Scientist: The target is a DUF2945 domain-containing protein from Nocardia, possibly just one domain of it.

Target sequence: MFDKLAVGDSVAWWADSHGRGVEAHDPKAVLRSGRVVSVHHHPTEPNRVVACLVECRAPAAGVYIATIRPDQGHQPTVLTRADDH

Starting nanobody, numbered sequentially along the chain: QVQLQESGGGLVQAGGSLRLSCAASGRTSSIYVIGWFRQAPGKEREFVATVFWSSGAVVYADFVKGRFTLSRDNAKNMVYLQMNSLKPEDTAVYYCGAVTEELTEIRREDYKYWGQGTQVTVSS

All structures and effects on binding here are computed predictions, not measurements.

What would you expect from glutamine in place of the binder's Arg108?

Colleague: Expect weaker binding. Arg108, in CDR3, only grazes the target loop from Ala24 to Pro27, yet without it no reliable complex is predicted. Its positive charge may suit the target's nearby Asp26.

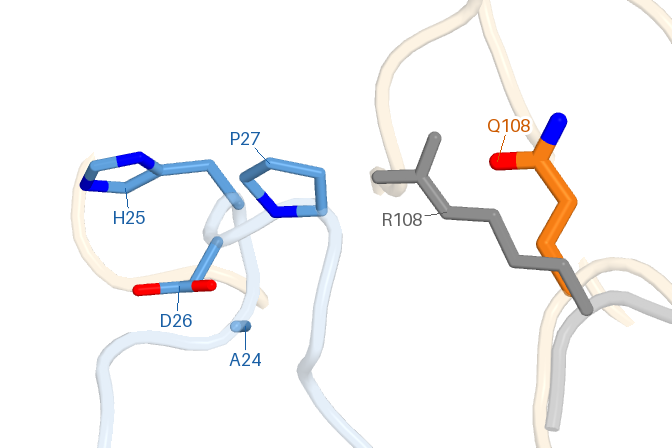
Glutamine in place of Arg108 near Ala24 to Pro27, with the old side chain gray, the new one orange and target residues blue. These views use one predicted model apiece and draw its polar contacts as dashes; the text goes by what most predictions agree on, which may be fewer bonds.

Scientist: Lysine in place of the binder's Tyr32 would impair recognition. True?

Colleague: True, as predicted. This CDR1 tyrosine has only slight contact with the target's Ser33, which doesn't explain why the lysine candidate's placement becomes uncertain.

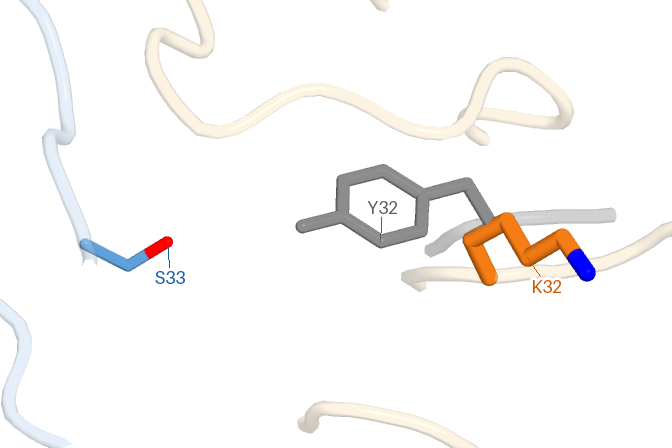
Lysine in place of Tyr32, beside target Ser33.

Scientist: Rate tyrosine in place of the binder's Arg108: helps, hurts, or neutral?

Colleague: It is predicted to hurt, again leaving no dependable complex. An aromatic ring apparently cannot stand in for a flexible, charged side chain beside that target loop.

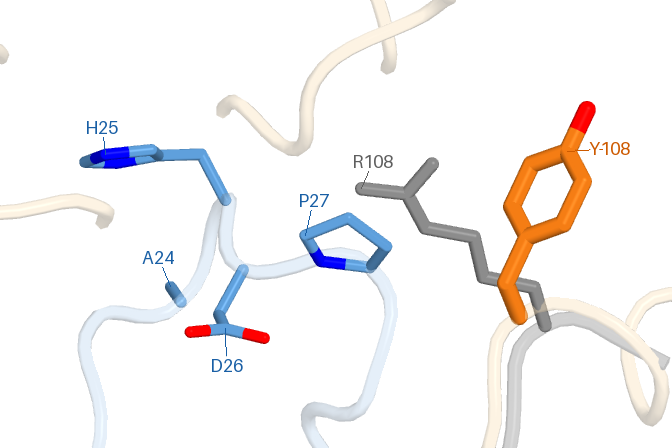
Tyrosine in place of Arg108, near target Ala24 to Pro27.

Scientist: Do glutamine in place of the binder's Phe52 and lysine in place of its Glu105 improve or spoil binding?

Colleague: They spoil predicted binding, and the docking becomes doubtful. Phe52, in CDR2, rests on the target's Leu31 and Leu79. Glu105, in CDR3, lies against target Val30 and forms a salt bridge with Arg32. Glutamine is less hydrophobic, and lysine would bring like charges together, so either could be responsible.

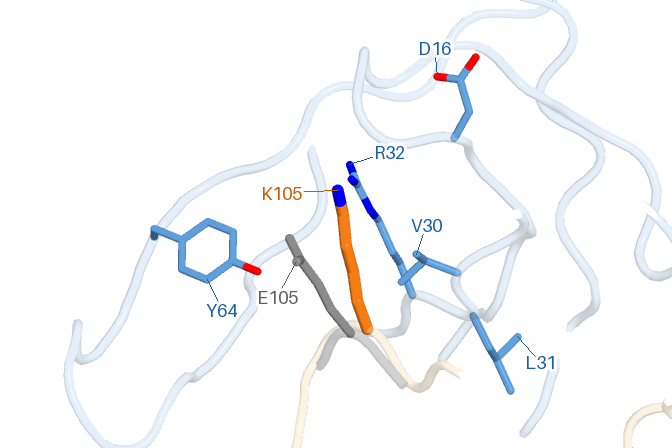
Lysine in place of Glu105, laid onto the earlier pose, near target Val30, Arg32 and Tyr64.

Scientist: Explain what valine in place of the binder's Ala57 does.

Colleague: It impairs predicted binding, with no convincing complex. This CDR2 alanine already sits against the target's Leu79, so a branched side chain may not fit.

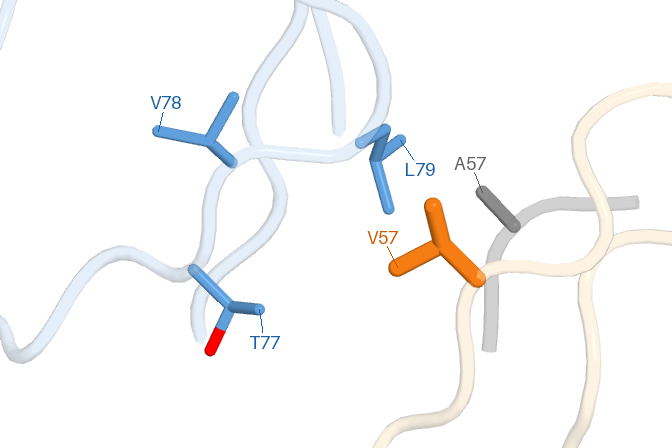
Valine in place of Ala57, near target Thr77, Val78 and Leu79.

Scientist: Should a binder with isoleucine in place of Val59 and alanine in place of Leu103 bind worse than the template, our best design so far?

Colleague: No, it is predicted to bind about the same, so the template stays. Val59, in CDR2, contacts the target's Trp14 and Leu31; isoleucine keeps Trp14 but trades Leu31 for Thr77. In CDR3, alanine skims target Ser33 just as leucine does. The binder's Thr104 settles against Ser33 but loses its hydrogen bond to target Tyr64.

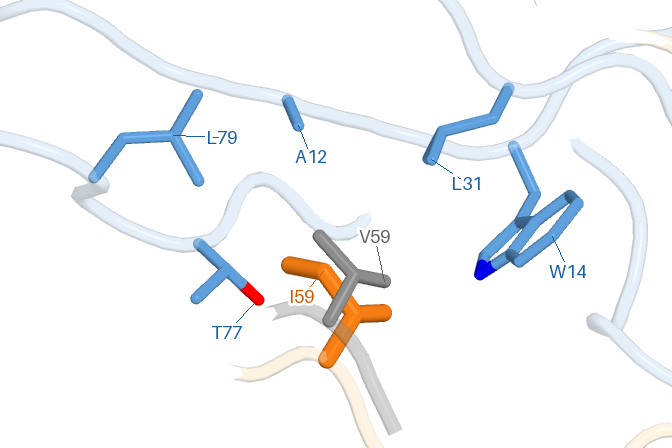
Isoleucine in place of Val59, near target Trp14, Leu31 and Thr77.

Scientist: What would you expect from phenylalanine in place of the binder's Glu102?

Colleague: Expect weaker binding, without a trustworthy arrangement of the chains. This CDR3 glutamate hardly reaches the target's Pro59, so its contacts leave the loss unexplained.

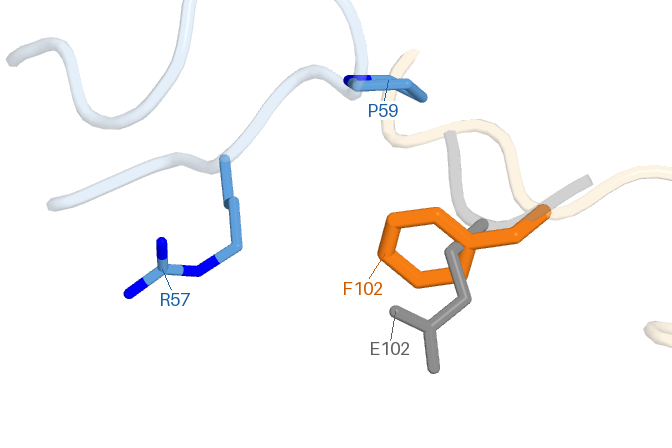
Phenylalanine in place of Glu102, near target Arg57 and Pro59.

Scientist: Tyrosine in place of the binder's Phe52 would impair recognition. True?

Colleague: Not true; predicted recognition improves, and this becomes the template. The ring stays on the target's Leu79 but loses Leu31, so the contacts don't account for the gain. Tyrosine preserves the aromatic surface, and its hydroxyl may suit the patch's polar edge.

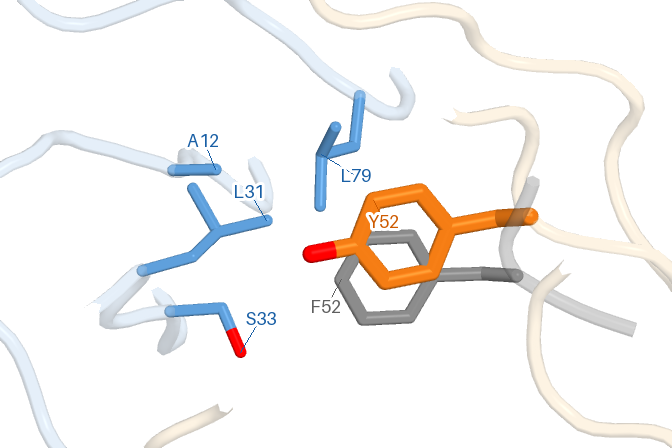
Tyrosine in place of Phe52, near target Leu31, Ser33 and Leu79.

Scientist: How do you rate arginine in place of the binder's Tyr52?

Colleague: It hurts badly in the prediction, and no credible complex emerges. A charged group is probably a poor substitute for a ring against the target's hydrophobic Leu79.

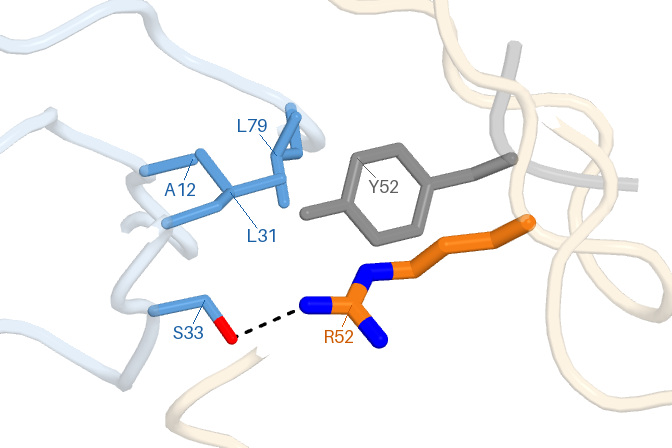
Arginine in place of Tyr52, near target Leu31 and Leu79.

Scientist: Can you tell me whether glycine in place of the binder's Ala57 improves or spoils binding?

Colleague: It improves predicted binding and joins Tyr52 in the template. Position 57 now only brushes the target's Leu79, but the binder's Tyr52 and Val59 both gain contact with target Leu31. Removing the methyl group may let CDR2 settle closer, which fits the loss with valine.

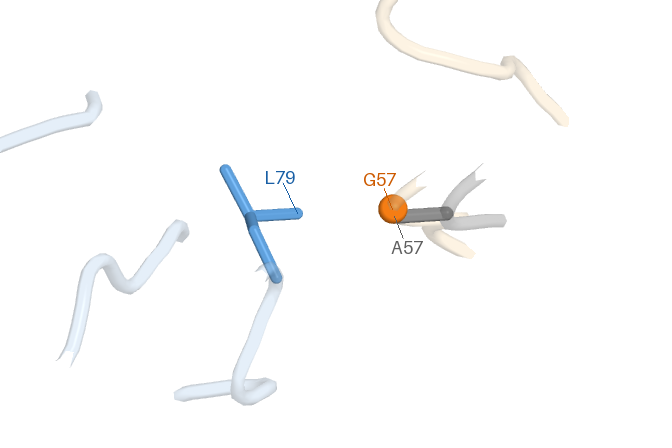
Glycine in place of Ala57, beside target Leu79.

Scientist: What do alanine in place of the binder's Gly57 and leucine in place of its Arg108 do together?

Colleague: They impair predicted binding. Alanine presses on the target's Leu79 again, while leucine has no lasting contact where arginine skims target Ala24 to Asp26. The binder's Tyr52 and Val59 lose target Leu31, and its Thr104 loses target Cys56. The alanine undoes an earlier gain, but both changes may contribute.

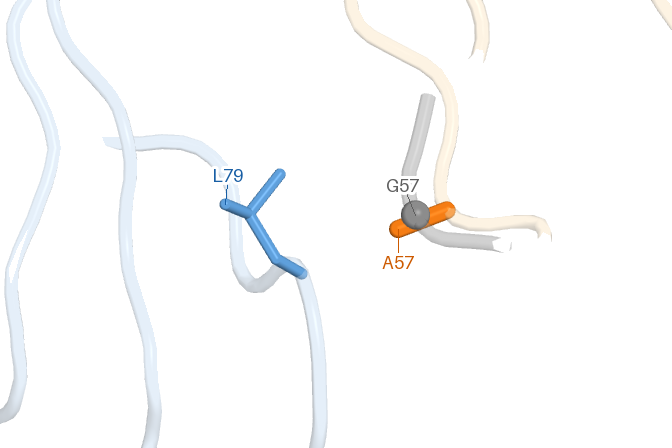
Alanine in place of Gly57, beside target Leu79.

Scientist: Should a binder with aspartate in place of Tyr52 and proline in place of Glu102 bind worse than the template?

Colleague: Yes, far worse by prediction, with no well-defined complex. Tyr52 covers the target's Leu31, Ser33 and Leu79, a largely hydrophobic surface ill suited to a short acid. Glu102 only grazes target Pro59, but proline could distort CDR3. The effects can't be separated.

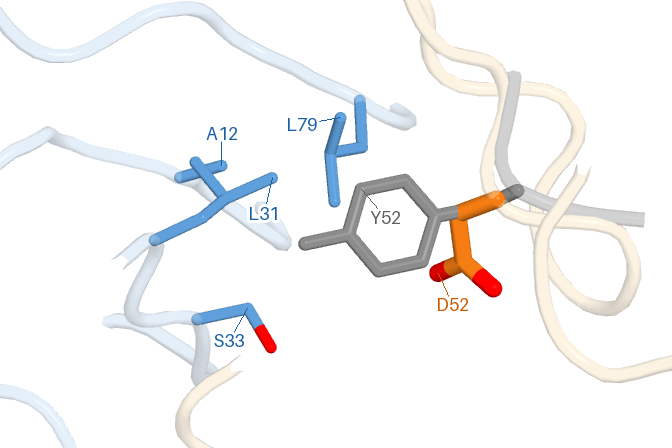
Aspartate in place of Tyr52, laid onto the earlier pose, near target Leu31, Ser33 and Leu79.

Scientist: What would you expect from a binder with isoleucine in place of Val59 and lysine in place of Arg108?

Colleague: Expect weaker binding. Isoleucine keeps the target's Trp14 and Leu31 and adds Ala12, Thr77 and Leu79, while lysine loses arginine's light touch on the Ala24 loop. Isoleucine is tolerated in an earlier pairing, so I suspect the lysine, though it isn't isolated. Positive charge alone may not suffice at 108.

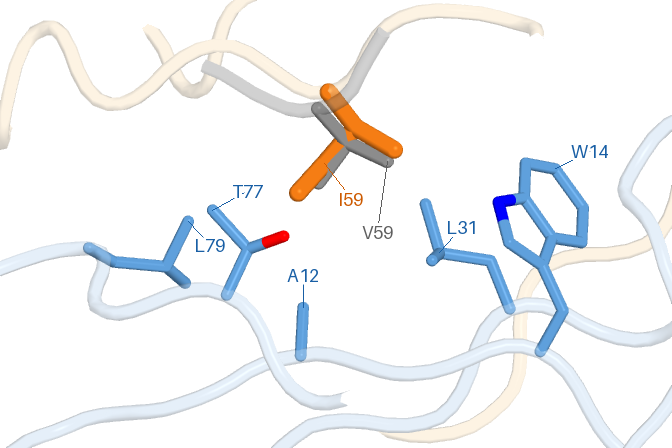
Isoleucine in place of Val59, among target Ala12, Trp14, Leu31, Thr77 and Leu79.

Scientist: Histidine in place of the binder's Leu103 would impair recognition. True?

Colleague: Not true; predicted recognition holds steady, and the template keeps leucine. Histidine exchanges a faint contact with the target's Ser33 for a seat against Pro59, with no evident benefit.

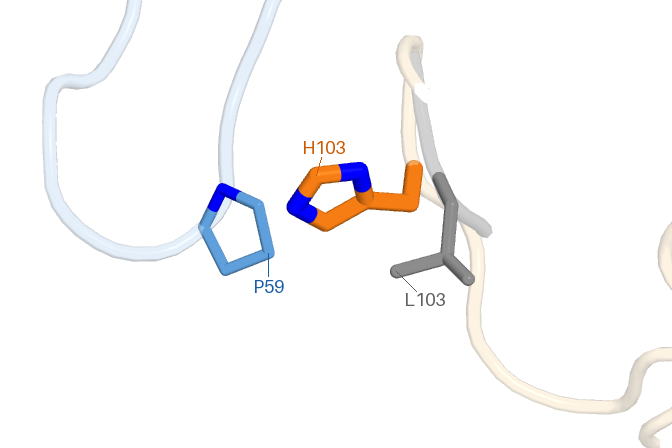
Histidine in place of Leu103, beside target Pro59.

Scientist: Rate a binder with histidine in place of Leu103 and serine in place of Thr104.

Colleague: The pair is predicted to help greatly, and both enter the template. Thr104 makes a backbone-to-backbone hydrogen bond with the target's Ser33, lies against Cys56 and Arg57, and hydrogen-bonds to Tyr64. Serine gives up Tyr64 but keeps the rest, adds backbone pairing with Arg57, and bonds through its hydroxyl to the backbones of Ser33 and Arg57. Histidine now rests on target Ala58 and Pro59.

Since histidine alone is neutral, serine appears decisive, though it may need the histidine. Without threonine's methyl group, it probably nestles closer between the target's strands.

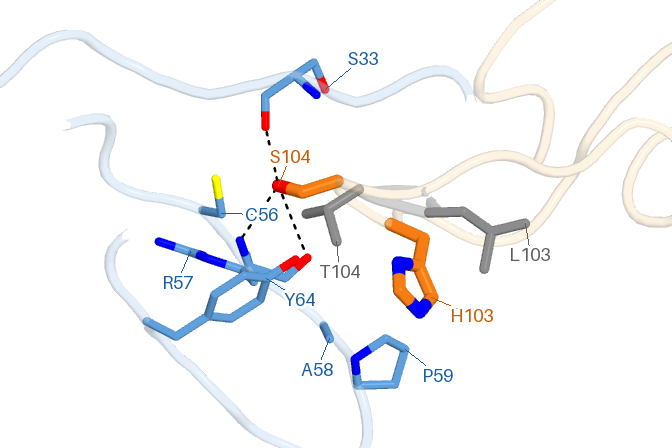
Serine in place of Thr104 and histidine in place of Leu103, near target Ser33 and Cys56 to Pro59.

Scientist: Does phenylalanine in place of the binder's Tyr32 tend to improve or spoil binding?

Colleague: Neither, in the prediction, and tyrosine stays. The marginal contact with the target's Ser33 disappears at no apparent cost. Given the lysine result, the ring may matter more than the hydroxyl, perhaps by supporting the binder's loops.

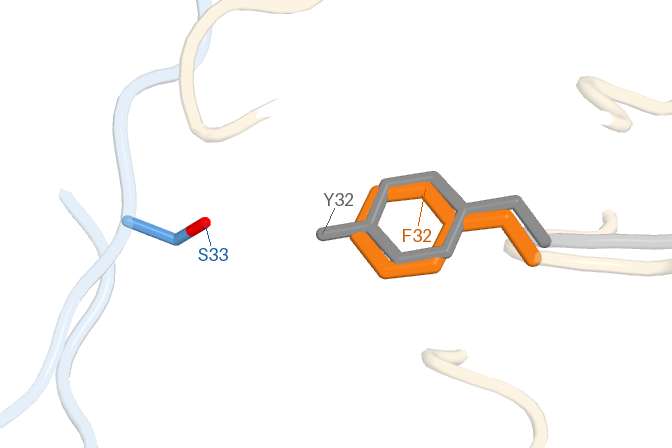
Phenylalanine in place of Tyr32, near target Ser33.

Scientist: Explain what phenylalanine in place of the binder's Val59 does.

Colleague: It severely impairs predicted binding. The ring keeps the target's Trp14 and Leu31 and adds Ala12, Trp13 and Thr77, but the binder's Glu105 loses target Val30. Despite the extra contacts, that bulk may wedge the binder out of position.

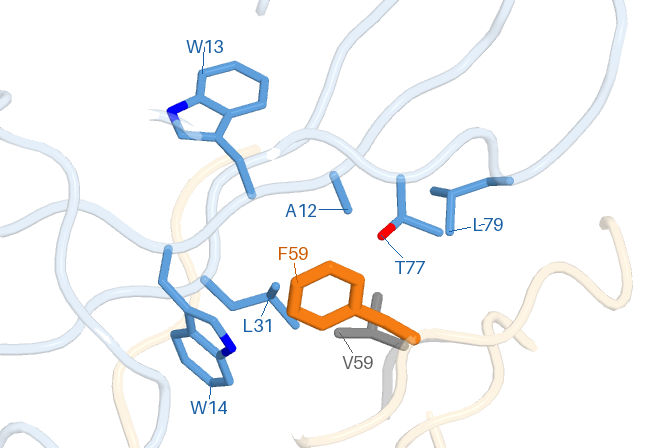
Phenylalanine in place of Val59, near target Ala12 to Trp14, Leu31 and Thr77.

Scientist: Should a binder with aspartate in place of Ser104 and valine in place of Ile106 bind worse than the template?

Colleague: Yes, it is predicted to bind far worse. Aspartate loses serine's hydrogen bonds and packing, and rests on the target's Ala58 instead. The binder's His103 leaves target Ala58 and Pro59, and its Glu105 loses a hydrogen bond to target Tyr64. Valine retains isoleucine's backbone bond with target Leu31. That points to a carboxylate fitting poorly among backbone groups, though valine may contribute.

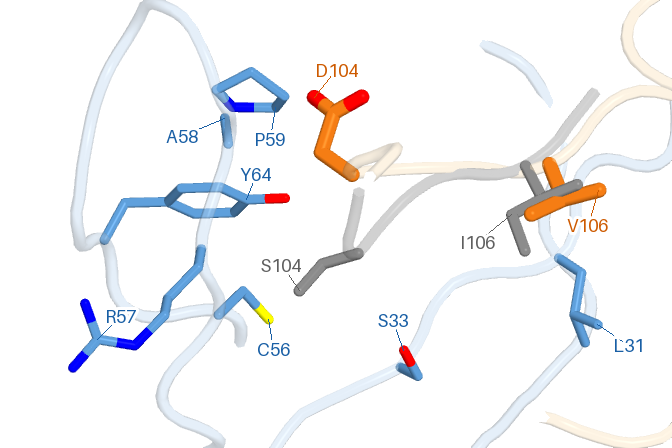
Aspartate in place of Ser104 and valine in place of Ile106, near target Leu31, Ser33, Arg57 and Ala58.

Scientist: What would you expect from histidine in place of the binder's Ile106?

Colleague: Expect much weaker binding. The backbone bond with the target's Leu31 survives, and histidine even adds packing there, so the contacts don't explain it. Perhaps isoleucine helps hold CDR3 in shape.

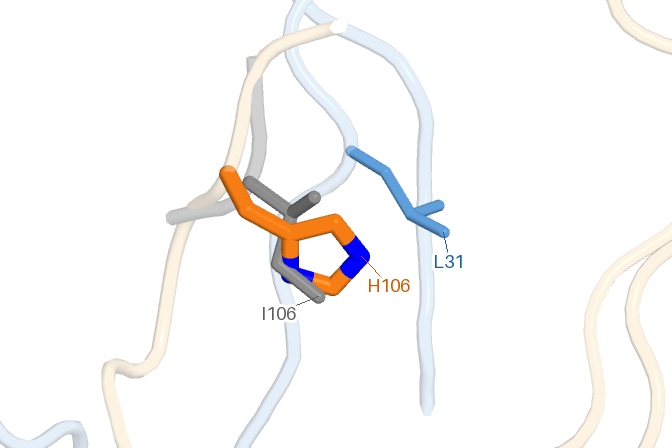
Histidine in place of Ile106, beside target Leu31.

Scientist: Which design is best overall?

Colleague: The one carrying Tyr52, Gly57, His103 and Ser104, with a confidently modelled interface and far better predicted binding than the start.

Its sequence: QVQLQESGGGLVQAGGSLRLSCAASGRTSSIYVIGWFRQAPGKEREFVATVYWSSGGVVYADFVKGRFTLSRDNAKNMVYLQMNSLKPEDTAVYYCGAVTEEHSEIRREDYKYWGQGTQVTVSS

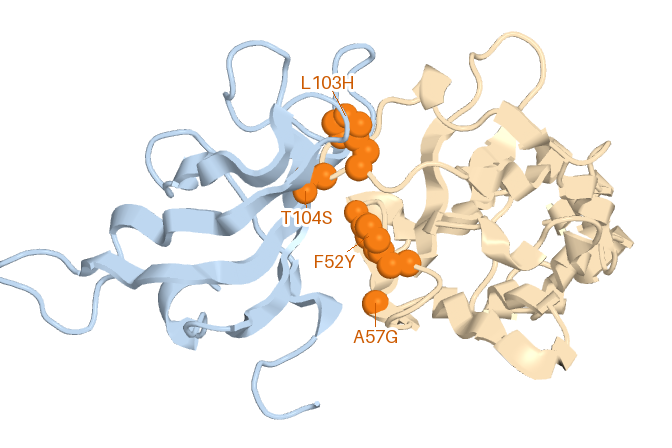
The final complex, with the target pale blue, the binder pale orange and changed side chains as orange spheres.

Scientist: What does this target want from a binder?

Colleague: The predictions favor a CDR3 that pairs with the target's backbone, through a small serine at 104 bonding to Ser33 and Arg57, and isoleucine at 106 bonding to Leu31. Around these, the binder's His103 rests on target Ala58 and Pro59, Glu105 engages Arg32 and Tyr64, and Arg107 lies against Val30. Arginine is favored at 108, where it finally hydrogen-bonds to the target's Ala24 backbone.

For the target's hydrophobic patch of Trp14, Leu31 and Leu79, they favor tyrosine at binder position 52, glycine at 57 and a modest aliphatic side chain at 59, alongside framework Phe47. They argue against charge at 52, bulk at 57 or 59, histidine at 106 and probably an acid at 104. Even the lightly touching binder positions deserve care: keep a ring at 32 and glutamate at 102.